# Mutational analysis of a nanobody against a PepSY-like protein

Target, a PepSY-like domain-containing protein from Alphaproteobacteria: MTRALSIFAVATGVISLAACERTGPQAPTASAPAAAAAPATTITPTAGPDLPGAVRAVVLTARPGMIISEAELKEREGRRYYDVEGRMADGSDIELDLLETPSGWKVVEVQRDLPWNKVPGRVREAVEGARAGFTPVRVIESTQADDGSVIYELFAEGQPATPALEVRVRDGQAEVLKEVWPH

Starting binder, a 122-residue nanobody: EVQLLESGGGLVQPGGSLRLSCAASGFSVSTSTVSWVRQAPGKGPEWVSGISSYSGTIYYADSVKGRFTISRDNSKNTLYLQMNSLRAEDTAVYYCAKHRFFKFGTDDLAYRGQGTLVTVSS

The site lay mainly on strands rich in acidic residues, including target E70, E72, E85, D93 and E153. The binder's CDR2 loop sat near target D93, CDR3 reached across the strands, and the framework met the target loop from E157 to A161. Numbering is sequential along each chain and follows no antibody scheme.

All structures and binding effects described here were computed by a predictive model, not measured in a laboratory. Each step applied script-chosen mutations to the running best.

## Step 1: F to G at position 101, D to E at 107

In CDR3, F101 rested against target D83 and E95, while D107 grazed target A9. The prediction flagged a possible affinity gain, and both mutations were carried forward.

G101 only brushed target E85 and E95, and E107 had no stable partner. The binder shifted, and its S53 and S55 gained hydrogen bonds to target D93. Removing a hydrophobic ring from an acidic patch may have allowed better seating.

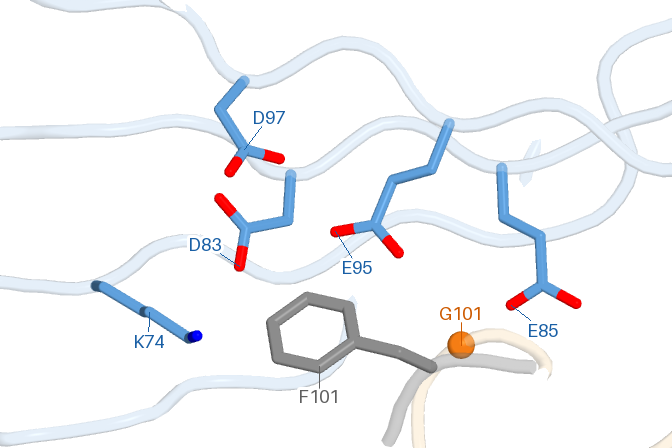
F to G at position 101 near target D83, E85 and E95, with the old side chain gray, the new one orange and target residues blue. In every panel, a dashed line is a polar contact in that particular model; the discussion ignores those that don't recur across predictions.

## Step 2: S to R at position 53, K to S at 103, F to M at 104, L to F at 109

Binder S53 hydrogen-bonded to target D93, K103 met target I140 and E153, F104 lay against target A161, and L109 had no partner. The modelled variant may well bind far less avidly, and it was dropped.

R53 formed a salt bridge with target E85, but S103 lost both partners, M104 made only light contact and F109 made none. Losing the salt bridge to target E153, or crowding CDR2 with arginine, could explain the decline.

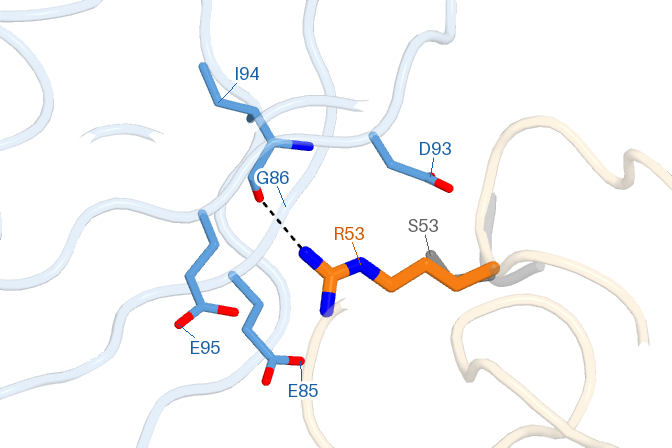
S to R at position 53 near target E85 and D93.

## Step 3: S to A at position 53, Y to S at 54, S to G at 55, F to L at 102

All three CDR2 residues hydrogen-bonded to target D93, while F102 sat among target I94, Q111, R112 and I140. Predicted binding was on par with the running best, which was retained.

G55 lost its bond, but A53 and S54 held target D93, and L102 kept most of the ring's contacts. Smaller side chains apparently sufficed.

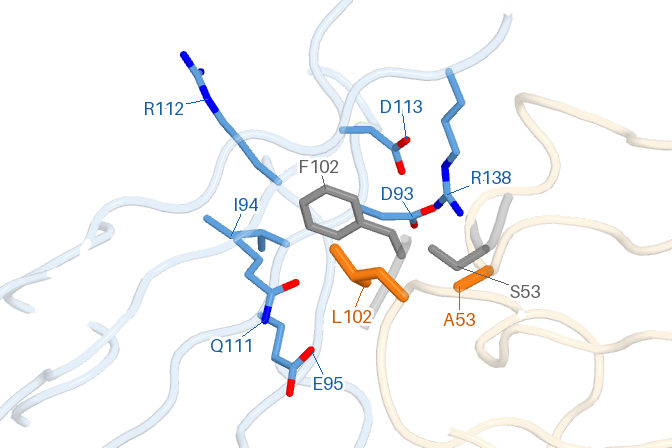
F to L at position 102 and S to A at 53 near target D93, Q111 and R112.

## Step 4: K to H at position 98, R to N at 100

In CDR3, K98 and R100 formed salt bridges with target E70 and E72, respectively. By prediction, the variant should bind less tightly than the running best, and it was discarded.

H98 hydrogen-bonded to target E70, and N100 to target K74. Largely neutral side chains probably compensated poorly for two positive charges on this acidic surface.

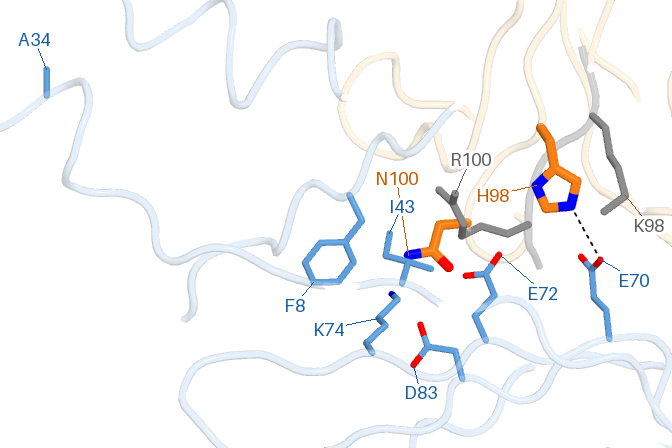
R to N at position 100 and K to H at 98 near target E70, E72 and K74.

## Step 5: T to E at position 31, G to S at 105

T31 in CDR1 had no stable partner, and G105 in CDR3 grazed target A161. In this binder, the pair reduced predicted binding and was not kept.

E31 brushed target S69, while S105 made no lasting contact. These small differences did not explain the loss.

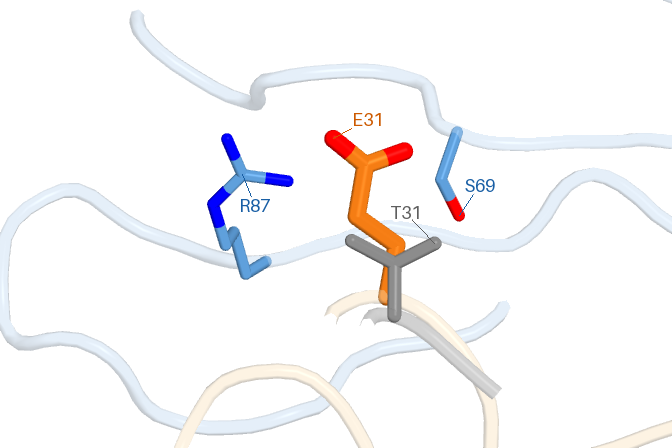
T to E at position 31 near target S69 and R87.

## Step 6: T to E at position 31, V to T at 34, F to L at 102, K to H at 103

Binder T31 and V34 lacked partners, F102 contacted the patch around target I94 and Q111, and K103 paired with target E153. A possible affinity gain was computed, and this variant became the running best.

E31 settled against target S69, and T34 remained uninvolved. L102 kept the backbone hydrogen bond to target R138, while H103 lay against target I140 and E153, hydrogen-bonding to the latter. Leucine and histidine may have fitted better together, although no mutation was isolated.

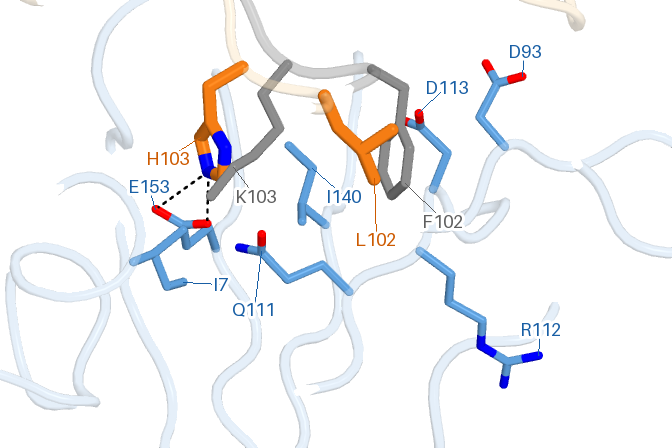
F to L at position 102 and K to H at 103 near target Q111, I140 and E153.

## Step 7: S to T at position 52, S to A at 53, Y to S at 54, L to I at 109

Binder S52 grazed target D93 and R138, S53 bonded to target D93, Y54 lay against target R87 and G91, and L109 had no partner. With these mutations the modelled binder may well bind more avidly, and all four were adopted.

S54 retained target R87 and a backbone bond to target D93. T52 and A53 made light contacts, I109 made none, and L102 gained contact with target I140. Less bulk in CDR2 may have helped, but the contacts gave no clear cause.

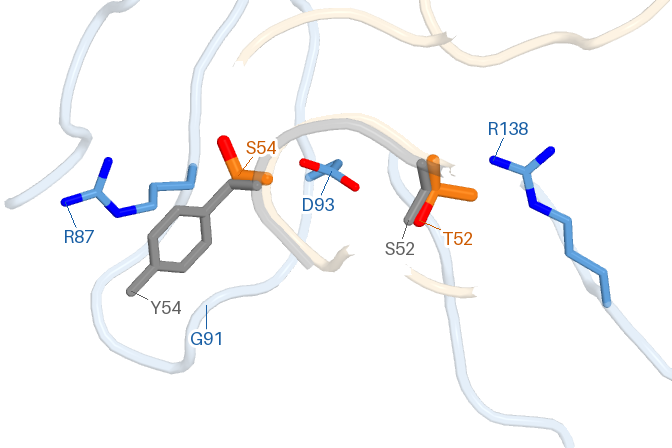
Y to S at position 54 and S to T at 52 near target R87, D93 and R138.

## Step 8: S to P at position 28, G to S at 105, T to L at 106, D to S at 108

Binder G105 and D108 brushed target A161 and I7, respectively; S28 and T106 lacked partners. The variant was expected to bind as well as the running best, which stood.

Of the new residues, only S105 touched the target, and lightly. These positions appeared peripheral.

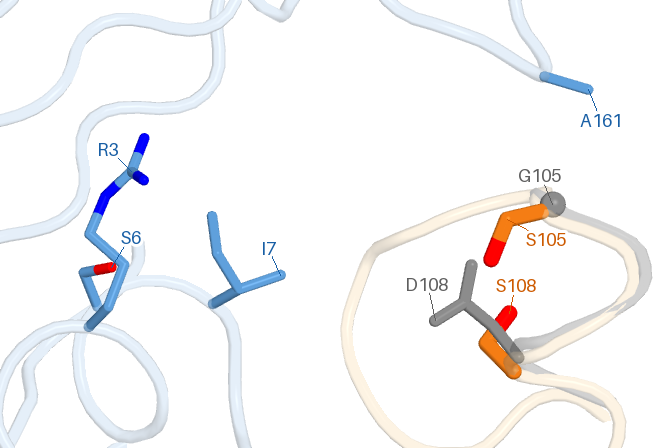
D to S at position 108 and G to S at 105 near target I7 and A161.

## Step 9: S to L at position 55, F to M at 104, G to S at 105, D to S at 108

Binder S55 hydrogen-bonded to target D93, F104 met target A161, and G105 and D108 made glancing contacts. The mutations did not appreciably alter predicted binding and were set aside.

L55 leaned on target G91 and S92, while the new CDR3 residues contacted little. A new bond from binder S54 to target D93 may have offset those lost.

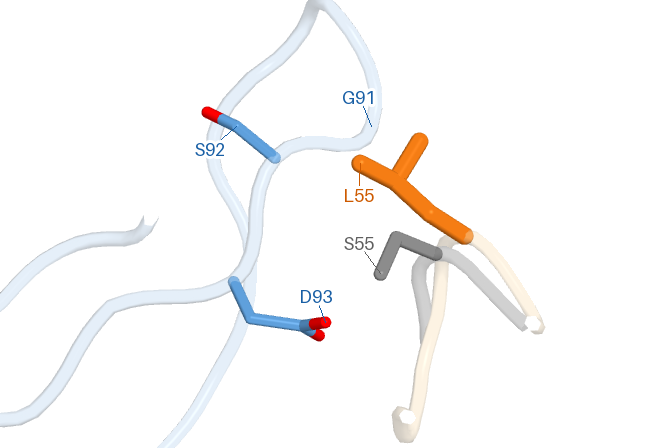
S to L at position 55 near target G91, S92 and D93.

## Step 10: T to R at position 52, D to S at 108

Binder T52 lightly touched target D93 and R138, and D108 grazed target I7. The prediction flagged a possible affinity loss, and the pair was rejected.

R52 formed a salt bridge with target D113 but approached the positive target R138. S108 had no partner and had appeared in two neutral variants, making repulsion or crowding at position 52 the likelier cause.

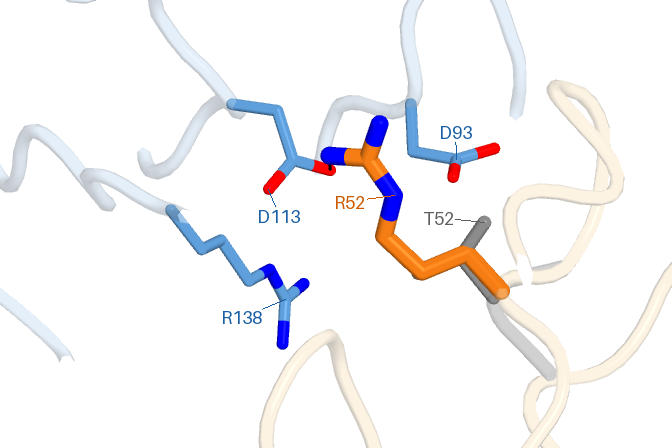
T to R at position 52 near target D113 and R138.

## Step 11: S to T at position 32, R to K at 100, F to H at 104, Y to F at 111

Binder S32 bonded to target E70, R100 paired with target E72, F104 met target A161, and Y111 brushed target P45. The modelled variant may well bind less avidly, and it was dropped.

T32 and H104 kept their partners, and F111 rested on target I43 and P45. K100 lost target E72, although binder K98 picked it up. Arginine's reach and broad charged group may have mattered beyond charge alone.

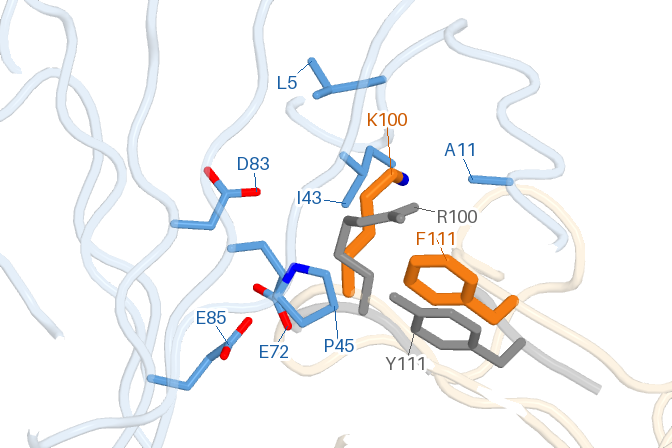
R to K at position 100 and Y to F at 111 near target I43, P45 and E72.

## Step 12: S to K at position 55, T to N at 57, G to S at 105, T to L at 106

Binder S55 held target D93 through both backbone and side chain, G105 grazed target A161, and T57 and T106 lacked partners. Computed binding was level with the running best, which remained.

K55 kept the backbone bond and met target G91, while the other three changed little. Binder S54 again added a bond to target D93, possibly compensating.

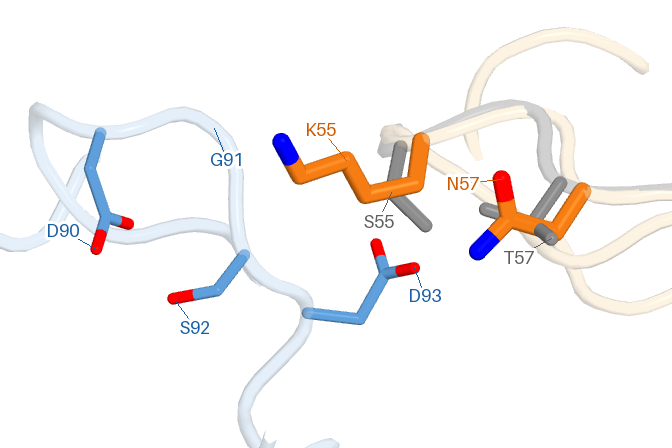
S to K at position 55 and T to N at 57 near target G91 and D93.

## Step 13: E to L at position 31, G to A at 101, F to Y at 104, A to Y at 110

Binder E31 met target S69, the G101 backbone bonded to target E85, F104 met target A161, and A110 had no partner. By prediction, the variant should bind far less tightly, and it was discarded.

L31 and Y104 kept their partners, and Y110 reached target I43, E72 and D83. However, A101 lost the backbone bond, R100 moved from target E72 to E95, and H103 stopped packing against target E153. Added bulk at position 101 or 110 probably displaced CDR3.

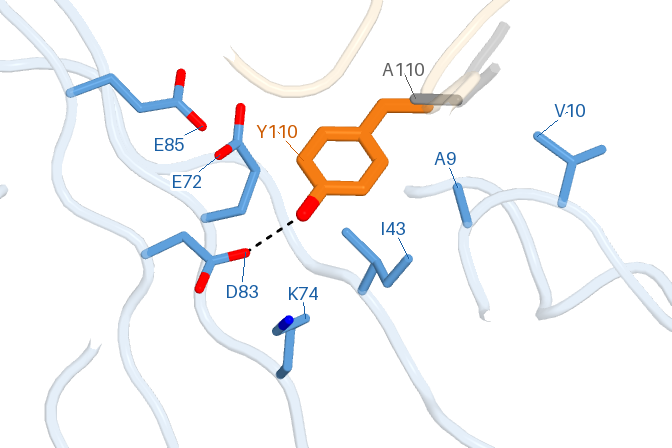
A to Y at position 110 near target I43, E72 and D83.

## Step 14: S to R at position 54, K to D at 98, I to D at 109, Y to R at 111

Binder S54 contacted target R87 and D93, K98 paired with target E70, I109 lacked a partner, and Y111 grazed target P45. Together the mutations reduced predicted binding and were not kept.

R54 gained salt bridges to target E85 and D93, while D109 and R111 contacted little or nothing. Both D98 and binder S32 lost target E70, suggesting that charge reversal there outweighed the gains.

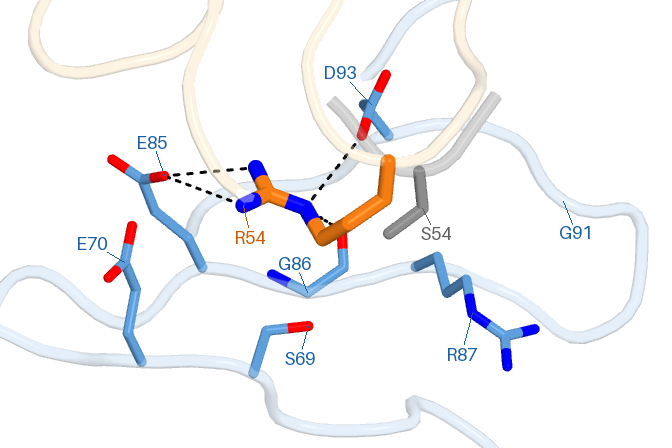
S to R at position 54 near target E85, R87 and D93.

## Step 15: E to D at position 31, A to S at 53

Binder E31 rested on target S69, and A53 brushed target D93. The prediction indicated little change in affinity, so the running best stood.

D31 also reached target E70, and S53 hydrogen-bonded to target D93. These polar contacts may only have replaced similar ones with water.

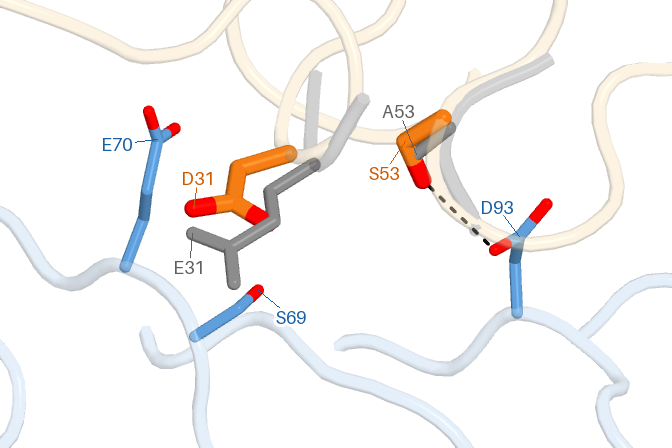
E to D at position 31 and A to S at 53 near target S69, E70 and D93.

## Step 16: V to I at position 29, S to F at 54, S to G at 55, D to N at 108

Binder S54 and S55 bonded to target D93, D108 grazed target I7, and V29 had no partner. The modelled variant may well bind just as before, and it was not adopted.

F54 spread across target S69, G86 and R87, while I29 and N108 lacked partners. Both backbone bonds to target D93 survived, and perhaps mattered more than the side chains.

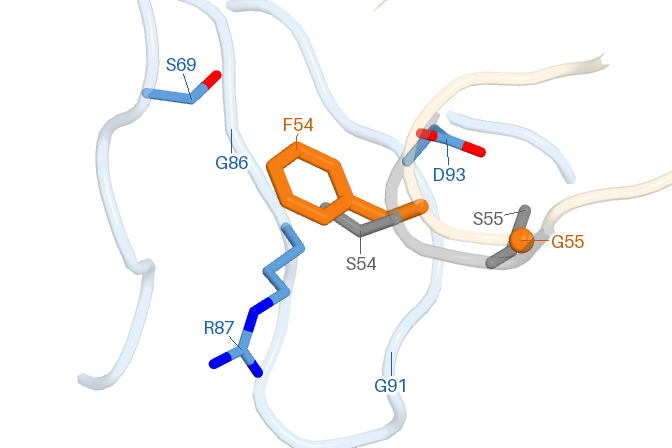
S to F at position 54 and S to G at 55 near target S69, R87 and D93.

## Step 17: K to H at position 98, G to K at 101

Binder K98 paired with target E70, and the G101 backbone bonded to target E85. Predicted binding was looser than that of the running best, which was retained.

K101 formed salt bridges with target D97 and E109, but H98 only grazed target E70 and E72. The new pairs apparently could not replace the two original interactions.

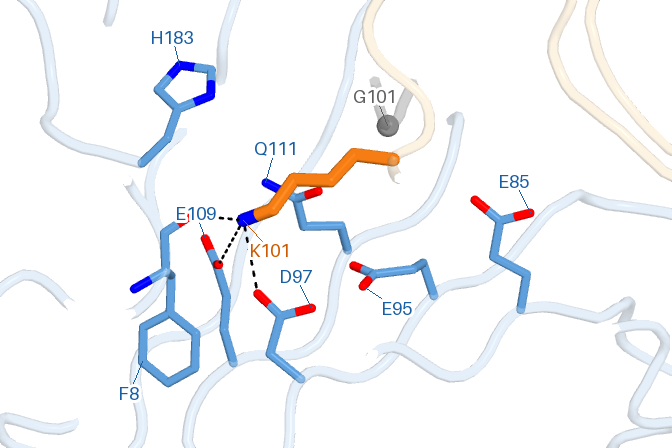
G to K at position 101 near target E85, D97 and E109.

## Step 18: S to N at position 55, F to M at 104

Binder S55 hydrogen-bonded to target D93, and F104 lay against target A161. The variant was expected to bind as well as the running best and did not replace it.

N55 made only light contacts, but S54 added a bond to target D93 and M104 preserved the packing, which probably balanced the change.

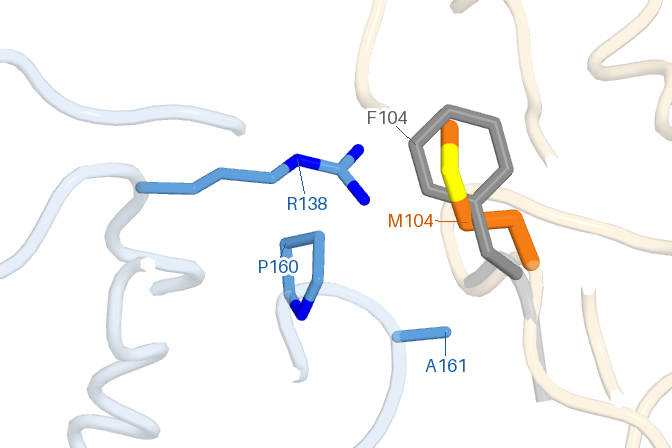
F to M at position 104 near target P160 and A161.

## The final design

The overall best combined the mutations of steps 1, 6 and 7. It had a confidently modelled interface and was predicted to bind far better than the start.

Final sequence: EVQLLESGGGLVQPGGSLRLSCAASGFSVSESTTSWVRQAPGKGPEWVSGITASSGTIYYADSVKGRFTISRDNSKNTLYLQMNSLRAEDTAVYYCAKHRGLHFGTEDIAYRGQGTLVTVSS

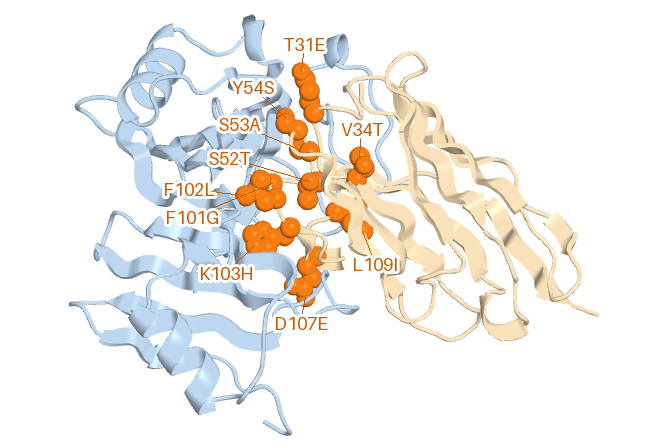
The final complex, with the target pale blue, the binder pale orange and side chains that differ from the start as orange spheres.

## What this target wants from a binder

The predictions favored binder K98 and R100 opposite target E70 and E72; every variant that changed either fared worse. They also favored glycine at position 101 beside target E85, a hydrophobic residue such as leucine at 102, and a side chain at 103, such as histidine, that reached both target I140 and E153.

In CDR2, the predictions favored hydrogen bonds to target D93, while tolerating varied side chains at positions 54 and 55. Binder E31 and S32 met target S69 and E70, and binder W47, Y59, D62, K65 and F104 held the target's E157 to A161 loop.

The predictions disfavored variants with arginine at position 52 or 53, a negative charge at 98, serine at 103, or added bulk at 101 or 110. These assignments remain inferences because the mutations came in groups. New salt bridges repeatedly failed to improve predicted binding when established contacts were lost.